Fitting a minibinder to a mixed polar surface on a Bdellovibrio protein

A beta sheet that displays charged and greasy side chains together poses an awkward chemical problem. Covering the greasy ones is rewarding, but any polar group buried along the way loses its water and needs a new partner. Our target, an organic solvent tolerance-like N-terminal domain-containing protein from Bdellovibrio, offers such a surface, with aspartates, glutamates and lysines scattered among tyrosines and leucines.

Target sequence: MKKIVALTALLVSVSGLAHADQKLIECRGSILKDMSVSENYTVTLAESGDVRLEGQYKNSRDIVISASADVLQNDGEGLHLEAAKKRMGMVFSKQVLSIDYSSGKGYASDYSAAESLLKPKMVYLDSCTRL

The binder is a 75-residue minibinder that meets this surface with its first two helices and the loop between them.

Starting sequence: DPFISALAEFLKEMIEKRGFSPRLIKMGLRYIVRQGFPDDEKAKSYLDQIENAETDDEKLEIAEKMADYILEALS

The two are predicted to dock like this:
């Protein structure tokens, strides 16, 4: 009984990892262009197909790139994704994630039509490393 | 448009510091043209000049001129 439960837990853990979000890239990131206040960020491929840029803290500025994003570059030189979120057939917001592996630098942004009078939400990235 | 302005300023900094490859800079500038200057033939001409330049240094020099043009148009 104990051995079967342990084996099942291992199989579930392996299966869970097979279905878990996949970390793709680690970066330093900041909401400030000069990176003067930075924190760890991770780029993760979610099970849904969404690409999530997530900071290490609960109040970090996270940016989600929809699974329906246009993949303009995904190779050994960089990653460039562009997406739009739509509601009732209208573009509601637009997102970009762009990373250059040679310099380790990048950026992400999220622009909402509901907040069109405000600056876009930006995250500036440095020291990006593919995992 | 503050979204386009913020992105253009960042891309210009990346050009000056050689922070991005010419390919990523061009893609970022192309995105700006699509979002804010879709009918601007001079802006589109810059994108072609970047693509057709022979060296990375030439590509980045043209890209800096394009970023300057865009930022001037937004001011």
């Amino acid at each position: 009984m104990k051995k079967i439960v342990a084996l099942t837990a291992l199989l579930v853990s392996v299966s869970g990892l097979a279905h878990a979000d996949q970390k793709l890239i680690e970066c330093r990131g900041s909401i400030l262009k000069d990176m003067s206040v930075s924190e760890n960020y991770t780029v993760t491929l979610a099970e849904s197909g969404d690409v999530r840029l997530e900071g290490q803290y609960k109040n970090s500025r996270d940016i989600v790139i929809s699974a329906s994003a246009d993949v303009l570059q995904n190779d050994g030189e960089g990653l460039h994704l562009e997406a739009a979120k739509k509601r009732m057939g209208m573009v509601f917001s637009k997102q970009v994630l762009s990373i250059d592996y040679s310099s380790g630098k990048g950026y992400a942004s999220d622009y909402s039509a509901a907040e069109s009078l405000l600056k876009p939400k930006m995250v500036y990235l440095d020291s990006c490393t593919r995992l | 448009d503050p979204f386009i302005s913020a992105l253009a300023e960042f891309l210009k900094e990346m050009i000056e510091k050689r922070g991005f490859s010419p390919r990523l800079i061009k893609m970022g500038l192309r995105y700006i043209v699509r979002q804010g200057f879709p009918d601007d033939e001079k802006a589109k001409s810059y994108l072609d000049q970047i693509e057709n330049a022979e060296t990375d240094d030439e590509k980045l020099e043209i890209a800096e001129k394009m970023a300057d043009y865009i930022l001037e148009a937004l001011s």

All the complexes here are computer models, so every structure and binding outcome is a prediction, not a measurement. Each trial makes a pair of swaps in the best design so far and is judged against it, which means neither swap can be given sole credit or blame.

1. Glutamate 9 to tyrosine in the first helix, with arginine 34 to lysine in the second, is predicted to be deleterious. The binder's Glu9 has no steady hold on the target, while its Arg34 forms a salt bridge with the target's Glu82. Lysine keeps the charge but has less reach and fewer hydrogen-bond donors. That may matter, but the variant cannot be docked reliably, so its contacts are unknown.

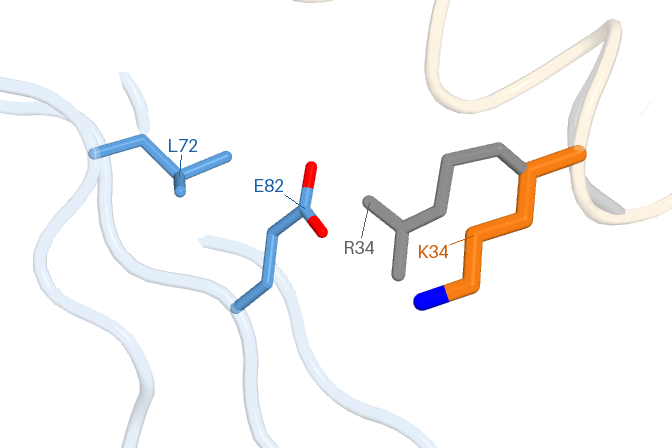
Arginine 34 to lysine near the target's Leu72 and Glu82, with the variant laid onto the earlier pose, the old side chain gray, the new one orange and target residues blue. Each close-up shows one of several predicted models, with close polar atoms joined by dashes; the description keeps to bonds found in a majority of the models.

2. Changing phenylalanine 20 to methionine and arginine 23 to glutamate is also predicted to be deleterious. In the starting design, the loop's Phe20 lies against the target's Asp100, Lys105, Gly106 and Tyr107, and Arg23, on the second helix, pairs with the target's Asp75. No trustworthy pose emerges for the variant. Plausibly, a flexible chain is a poor substitute for the ring, and glutamate is repelled where arginine was attracted.

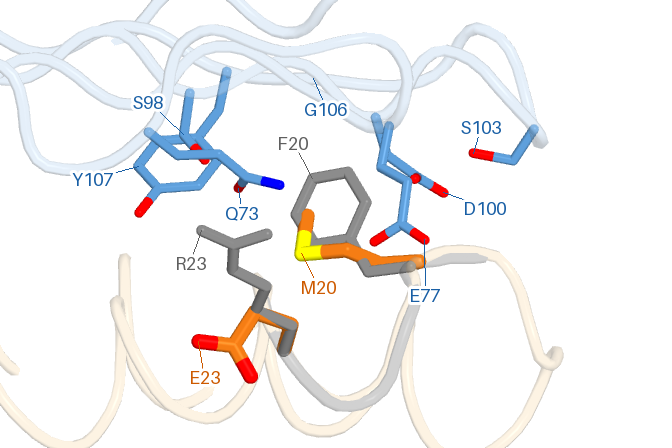
Phenylalanine 20 to methionine and arginine 23 to glutamate, laid onto the earlier pose, near the target's Glu77, Asp100 and Tyr107.

3. Leucine 11 to phenylalanine and leucine 24 to phenylalanine together have a deleterious predicted effect. The binder's Leu11, on the first helix, only grazes the target's Tyr107, and its Leu24, on the second, rests on the target's Asp100. The variant's placement is uncertain, though a rigid, greasy ring would seem to offer little to that carboxylate.

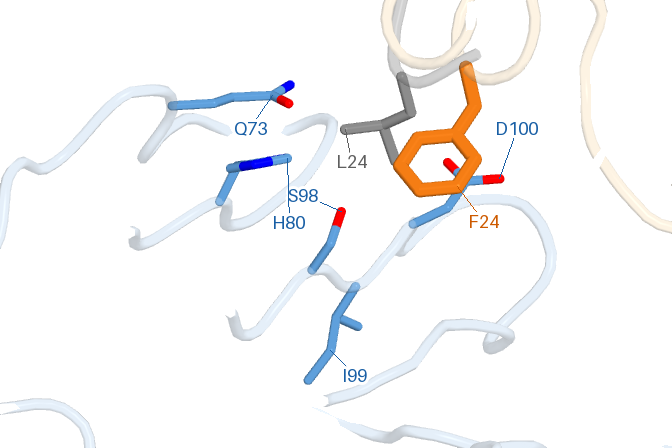
Leucine 24 to phenylalanine, with the target's Gln73, His80, Ser98 and Asp100.

4. With leucine 7 to glycine and methionine 27 to phenylalanine, the prediction is deleterious, and the starting design stays in place. The binder's Leu7 covers part of the target's Tyr107, and its Met27 leans on the target's Leu72 and His80. Glycine removes a side chain and tends to loosen helices, while phenylalanine is less adaptable than methionine. Either could be why the model finds no dependable pose.

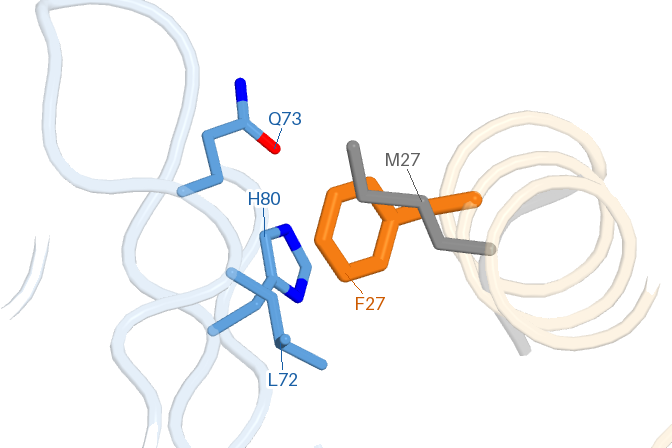
Methionine 27 to phenylalanine, with the target's Leu72, Gln73 and His80.

5. Glycine 19 to alanine, in the loop, and tyrosine 31 to serine, in the second helix, are predicted to be strongly beneficial. The binder's Tyr31 lay against the target's Glu82 and Val96, whereas Ser31 hydrogen-bonds to Glu82. Position 19 gives up a backbone hydrogen bond to the target's Ser103 and just brushes its Lys105. The first helix adjusts too, gaining the target's Lys94, Pro120 and Met122 as partners while losing Lys33. Perhaps a small hydroxyl serves the glutamate better than a bulky ring and lets the helices settle. Both swaps are carried forward.

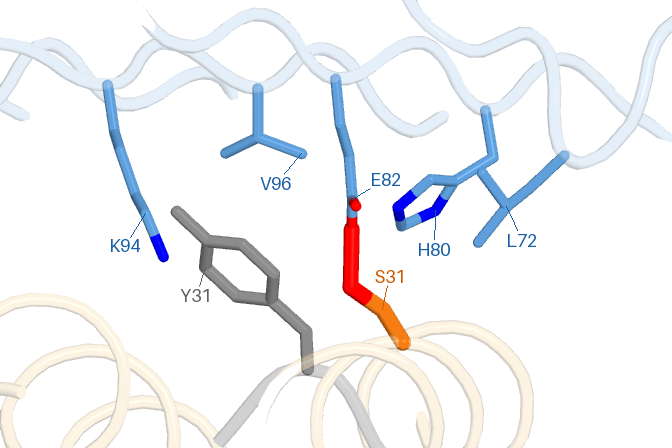
Tyrosine 31 to serine, with the target's His80, Glu82, Lys94 and Val96.

6. Returning alanine 19 to glycine while changing arginine 23 to serine is predicted to be strongly deleterious. Position 19 skims the target's Lys105 either way. The binder's Arg23, however, forms salt bridges in this pose with the target's Glu77 and Asp100 and a hydrogen bond with its Ser102, and serine retains only a faint touch on Asp100. Contacts with the target's Gln73 and Glu82 also go. Losing a long cation beside an acidic patch is the likelier cause.

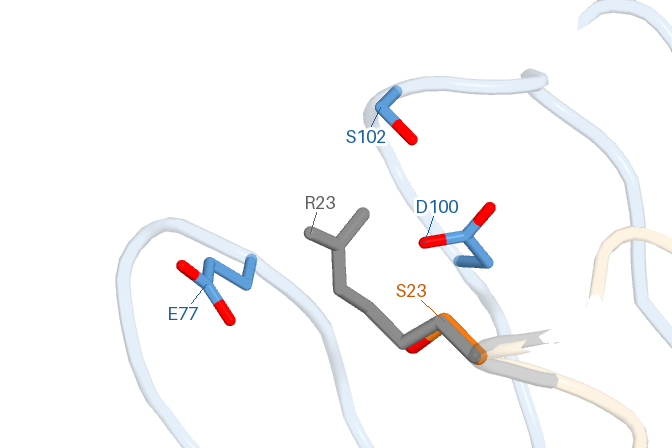
Arginine 23 to serine, with the target's Glu77, Asp100 and Ser102.

7. At the binder's N-terminus, aspartate 1 to glutamate and proline 2 to glutamate prove strongly deleterious in the prediction. The binder's Asp1 has a salt bridge to the target's Lys94 that Glu1 fails to keep. Its Pro2 sits on the target's Tyr111, while Glu2 hardly reaches Leu117 and Leu118 there. A new contact between the binder's Gln35 and the target's Lys94 apparently does not compensate.

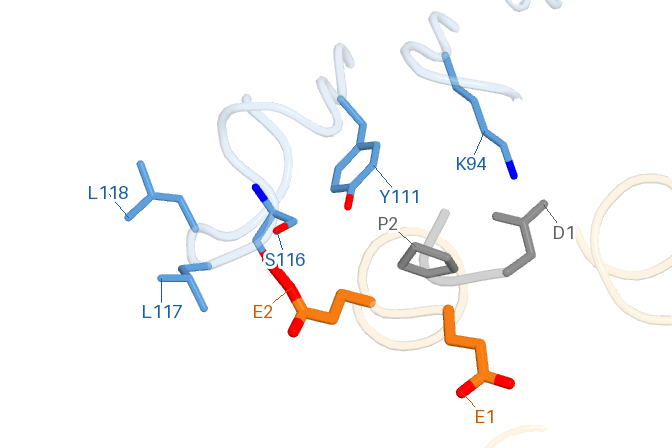
Aspartate 1 to glutamate and proline 2 to glutamate, with the target's Lys94, Tyr111, Leu117 and Leu118.

8. A strongly deleterious prediction follows from phenylalanine 10 to methionine with serine 21 to aspartate. The binder's Phe10, on the first helix, nestles among the target's Tyr107, Met122 and Tyr124, and the loop's Ser21 hydrogen-bonds to the target's Asp100. The variant has no convincing pose, but chemistry suggests two problems: a flat ring leaves an aromatic patch, and one carboxylate is brought next to another.

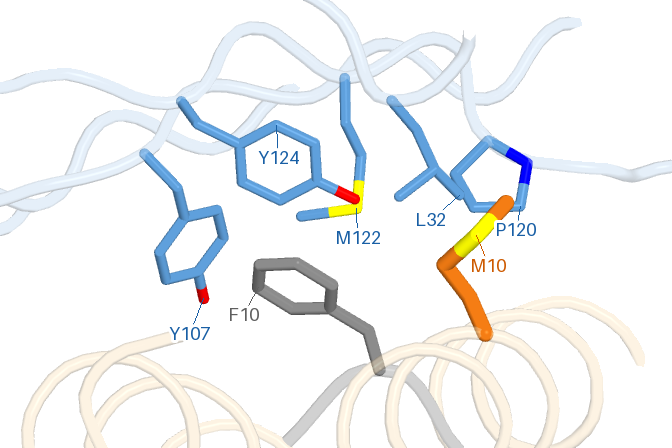
Phenylalanine 10 to methionine, with the target's Tyr107, Met122 and Tyr124.

9. Leucine 24 to arginine and glycine 28 to serine, both on the second helix, are predicted to be beneficial. Where leucine simply lay against the sheet, the binder's Arg24 forms a salt bridge with the target's Asp100 and hydrogen-bonds to Gln73, Ser98 and the backbone of Leu79 and Ile99. The binder's Gly28 scarcely met the target, but Ser28 touches and hydrogen-bonds to its Tyr107. Both swaps seem to supply partners for covered polar groups. The pose shifts, with the first helix losing its hold on the target's Lys94 and picking up Lys121 and Met122. This becomes the best design so far.

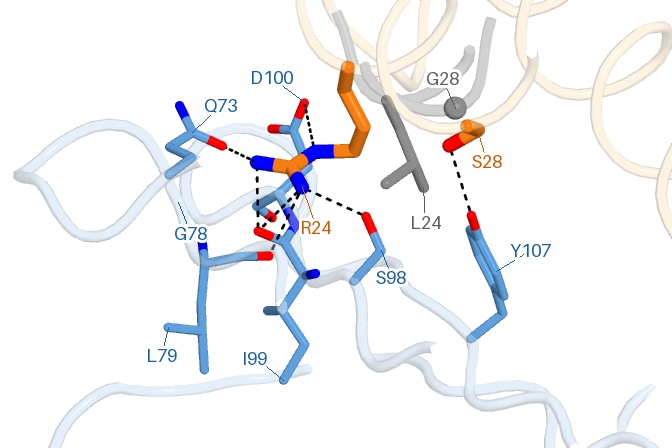
Leucine 24 to arginine and glycine 28 to serine, with the target's Gln73, Ser98, Asp100 and Tyr107.

10. Methionine 14 to leucine plus serine 28 to phenylalanine is predicted to be highly deleterious. The binder's Met14, on the first helix, lies along the target's Lys105, and its Ser28 bonds to the target's Tyr107. Phenylalanine cannot make that hydrogen bond and may be too large for a spot once held by glycine. The model cannot place the variant with confidence, so this remains an inference.

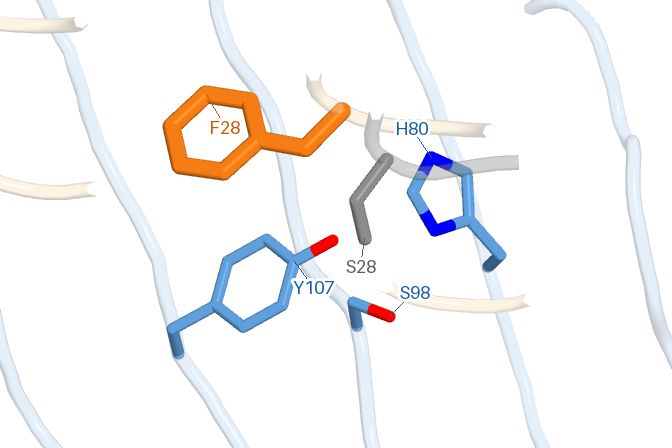
Serine 28 to phenylalanine, with the target's His80, Ser98 and Tyr107.

11. For phenylalanine 20 to tyrosine and arginine 30 to tyrosine, the predicted effect is strongly deleterious. The binder's Tyr20 gains a hydrogen bond to the backbone of the target's Gly106 but no longer touches Asp100. On the second helix, position 30 trades a salt bridge with the target's Glu82 for packing against its Leu72. The pose moves, and the binder's Leu7 leaves the target's Met122. The new contacts appear not to pay for those displaced.

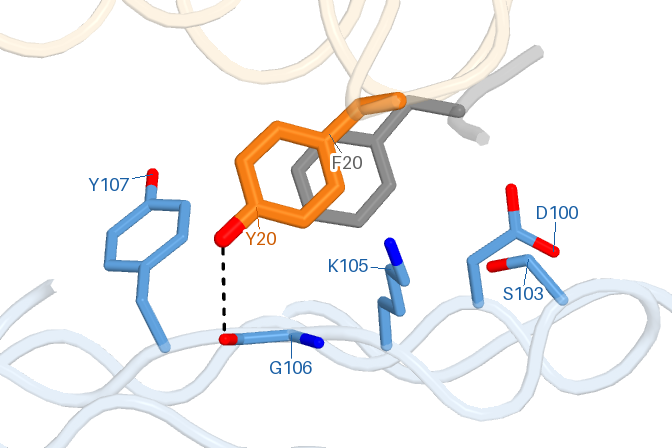
Phenylalanine 20 to tyrosine, with the target's Asp100, Lys105, Gly106 and Tyr107.

12. Alanine 19 to serine, paired with arginine 23 to serine, is predicted to be strongly deleterious. In the current pose Ala19 has a backbone hydrogen bond to the target's Ser103, which serine keeps while also touching Lys105. Position 23 loses its contact with the target's Gln73 and its salt bridge with Asp75, and the binder's Arg30 lets go of the target's Glu82. As in trial 6, suspicion falls on removing Arg23.

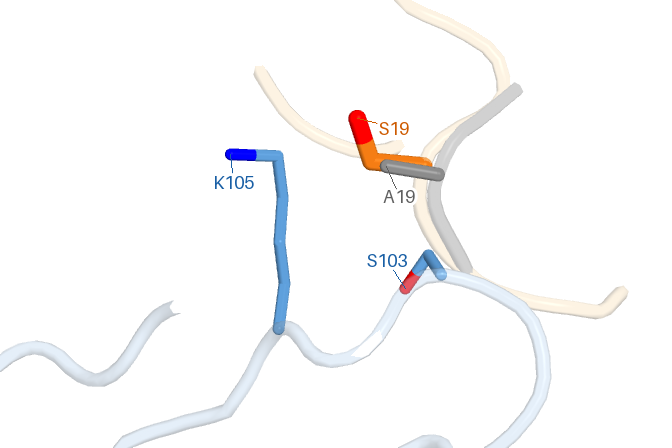
Alanine 19 to serine, with the target's Ser103 and Lys105.

13. Serine 21 to threonine and serine 28 to glutamine come out as strongly deleterious in the prediction. The binder's Gln28 looks well connected, keeping the bond to the target's Tyr107 and adding contacts with Ser98 and His80. But Thr21 loses the backbone hydrogen bond that Ser21 made to the target's Asp100, and the first helix loses contacts with the target's Lys33, Tyr111 and Met122. Extra bulk at either position may nudge the binder out of its seat.

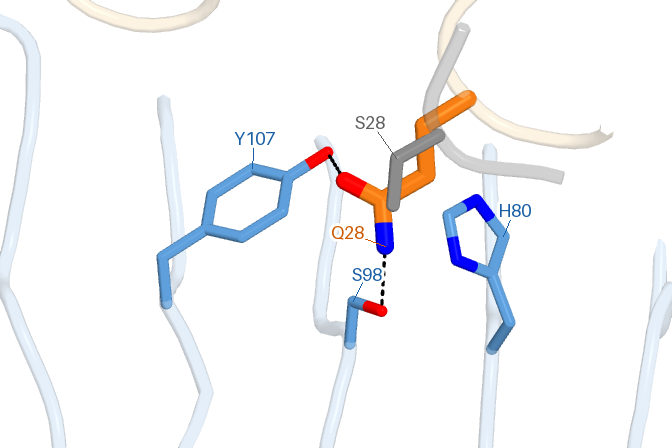
Serine 28 to glutamine, with the target's His80, Ser98 and Tyr107.

14. Swapping arginine 24 to asparagine and serine 31 to histidine is predicted to be highly deleterious, with no reliable pose. Asparagine is probably too short to reproduce Arg24's network, and it has no charge to offer the target's Asp100. The binder's Ser31 now hydrogen-bonds to the target's His80 and Glu82, and a ring there might crowd them.

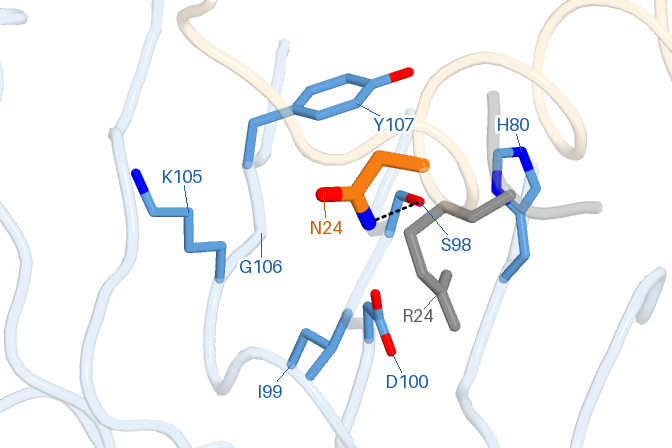
Arginine 24 to asparagine, with the target's His80, Ser98, Ile99 and Asp100.

15. Phenylalanine 10 to tryptophan, with glutamine 35 to phenylalanine on the second helix, is predicted to be beneficial. The binder's Trp10 keeps phenylalanine's contacts with the target's Lys33, Tyr107 and Tyr124, and adds a hydrogen bond to the backbone of Gly106, as its ring NH allows. The binder's Phe35 stays against the target's Lys94 but drops glutamine's contact with Tyr111, and its Glu13 now reaches the target's Lys33. Adding a bond without sacrificing aromatic packing is a plausible source of the gain. Both swaps are kept.

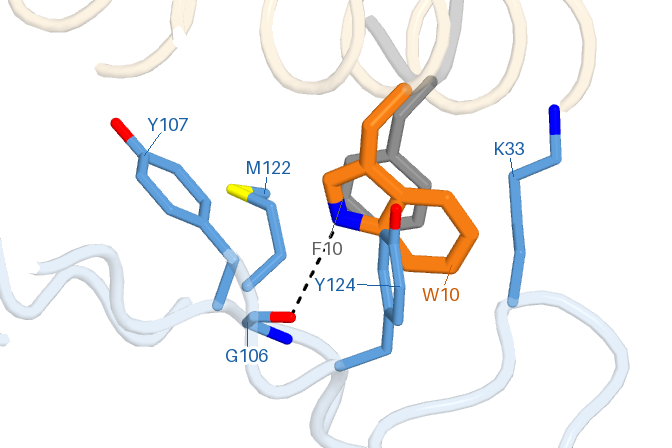
Phenylalanine 10 to tryptophan, with the target's Lys33, Gly106, Tyr107 and Tyr124.

16. Leucine 7 to alanine and leucine 11 to tyrosine are predicted to be deleterious. The binder's Leu11 has no steady contact, and Tyr11 both touches and hydrogen-bonds to the target's Tyr107. However, Ala7 abandons leucine's packing on the target's Tyr107 and Met122, and the binder's Glu13 parts from the target's Lys33. As in trial 4, shrinking position 7 may cost too much hydrophobic contact.

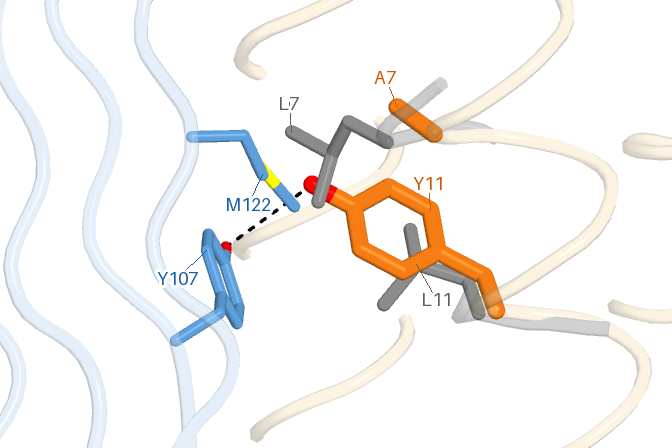
Leucine 7 to alanine and leucine 11 to tyrosine, with the target's Tyr107 and Met122.

The best design overall comes from trial 15 and carries Trp10, Ala19, Arg24, Ser28, Ser31 and Phe35. Its interface is modelled with confidence, and it is predicted to bind far better than the start.

Final sequence: DPFISALAEWLKEMIEKRAFSPRRIKMSLRSIVRFGFPDDEKAKSYLDQIENAETDDEKLEIAEKMADYILEALS

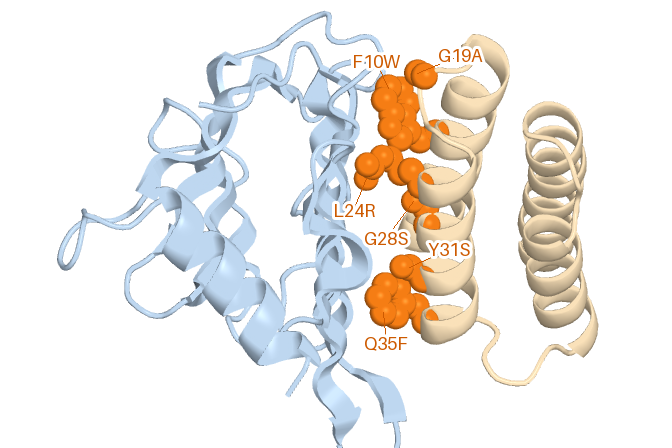
The final complex, with the target pale blue, the binder pale orange and the side chains that differ from the start as orange spheres.

So what does this target want? Around its Tyr107, Met122 and Tyr124, the predictions favor hydrophobic cover from the binder: leucine at 7, a large aromatic such as tryptophan at 10, and phenylalanine at 20. Around its Gln73, Asp75 and Asp100, they favor long cations, with arginines at binder positions 23 and 24, supported by a backbone hydrogen bond from serine 21. Small polar side chains are favored at binder positions 28 and 31, although Ser31 shows no steady contact in the final model and may help mainly by leaving room. There, the binder's Met27 covers the target's Leu72 and His80, and its Arg34 pairs with the target's Glu82.

With the caveat that every swap had a companion, the predictions argue against shrinking position 7, shortening the arginines, placing acids at 21 or 23, and adding bulk at 28 or 31. They also discourage buying a new hydrogen bond at the cost of contacts the binder already has.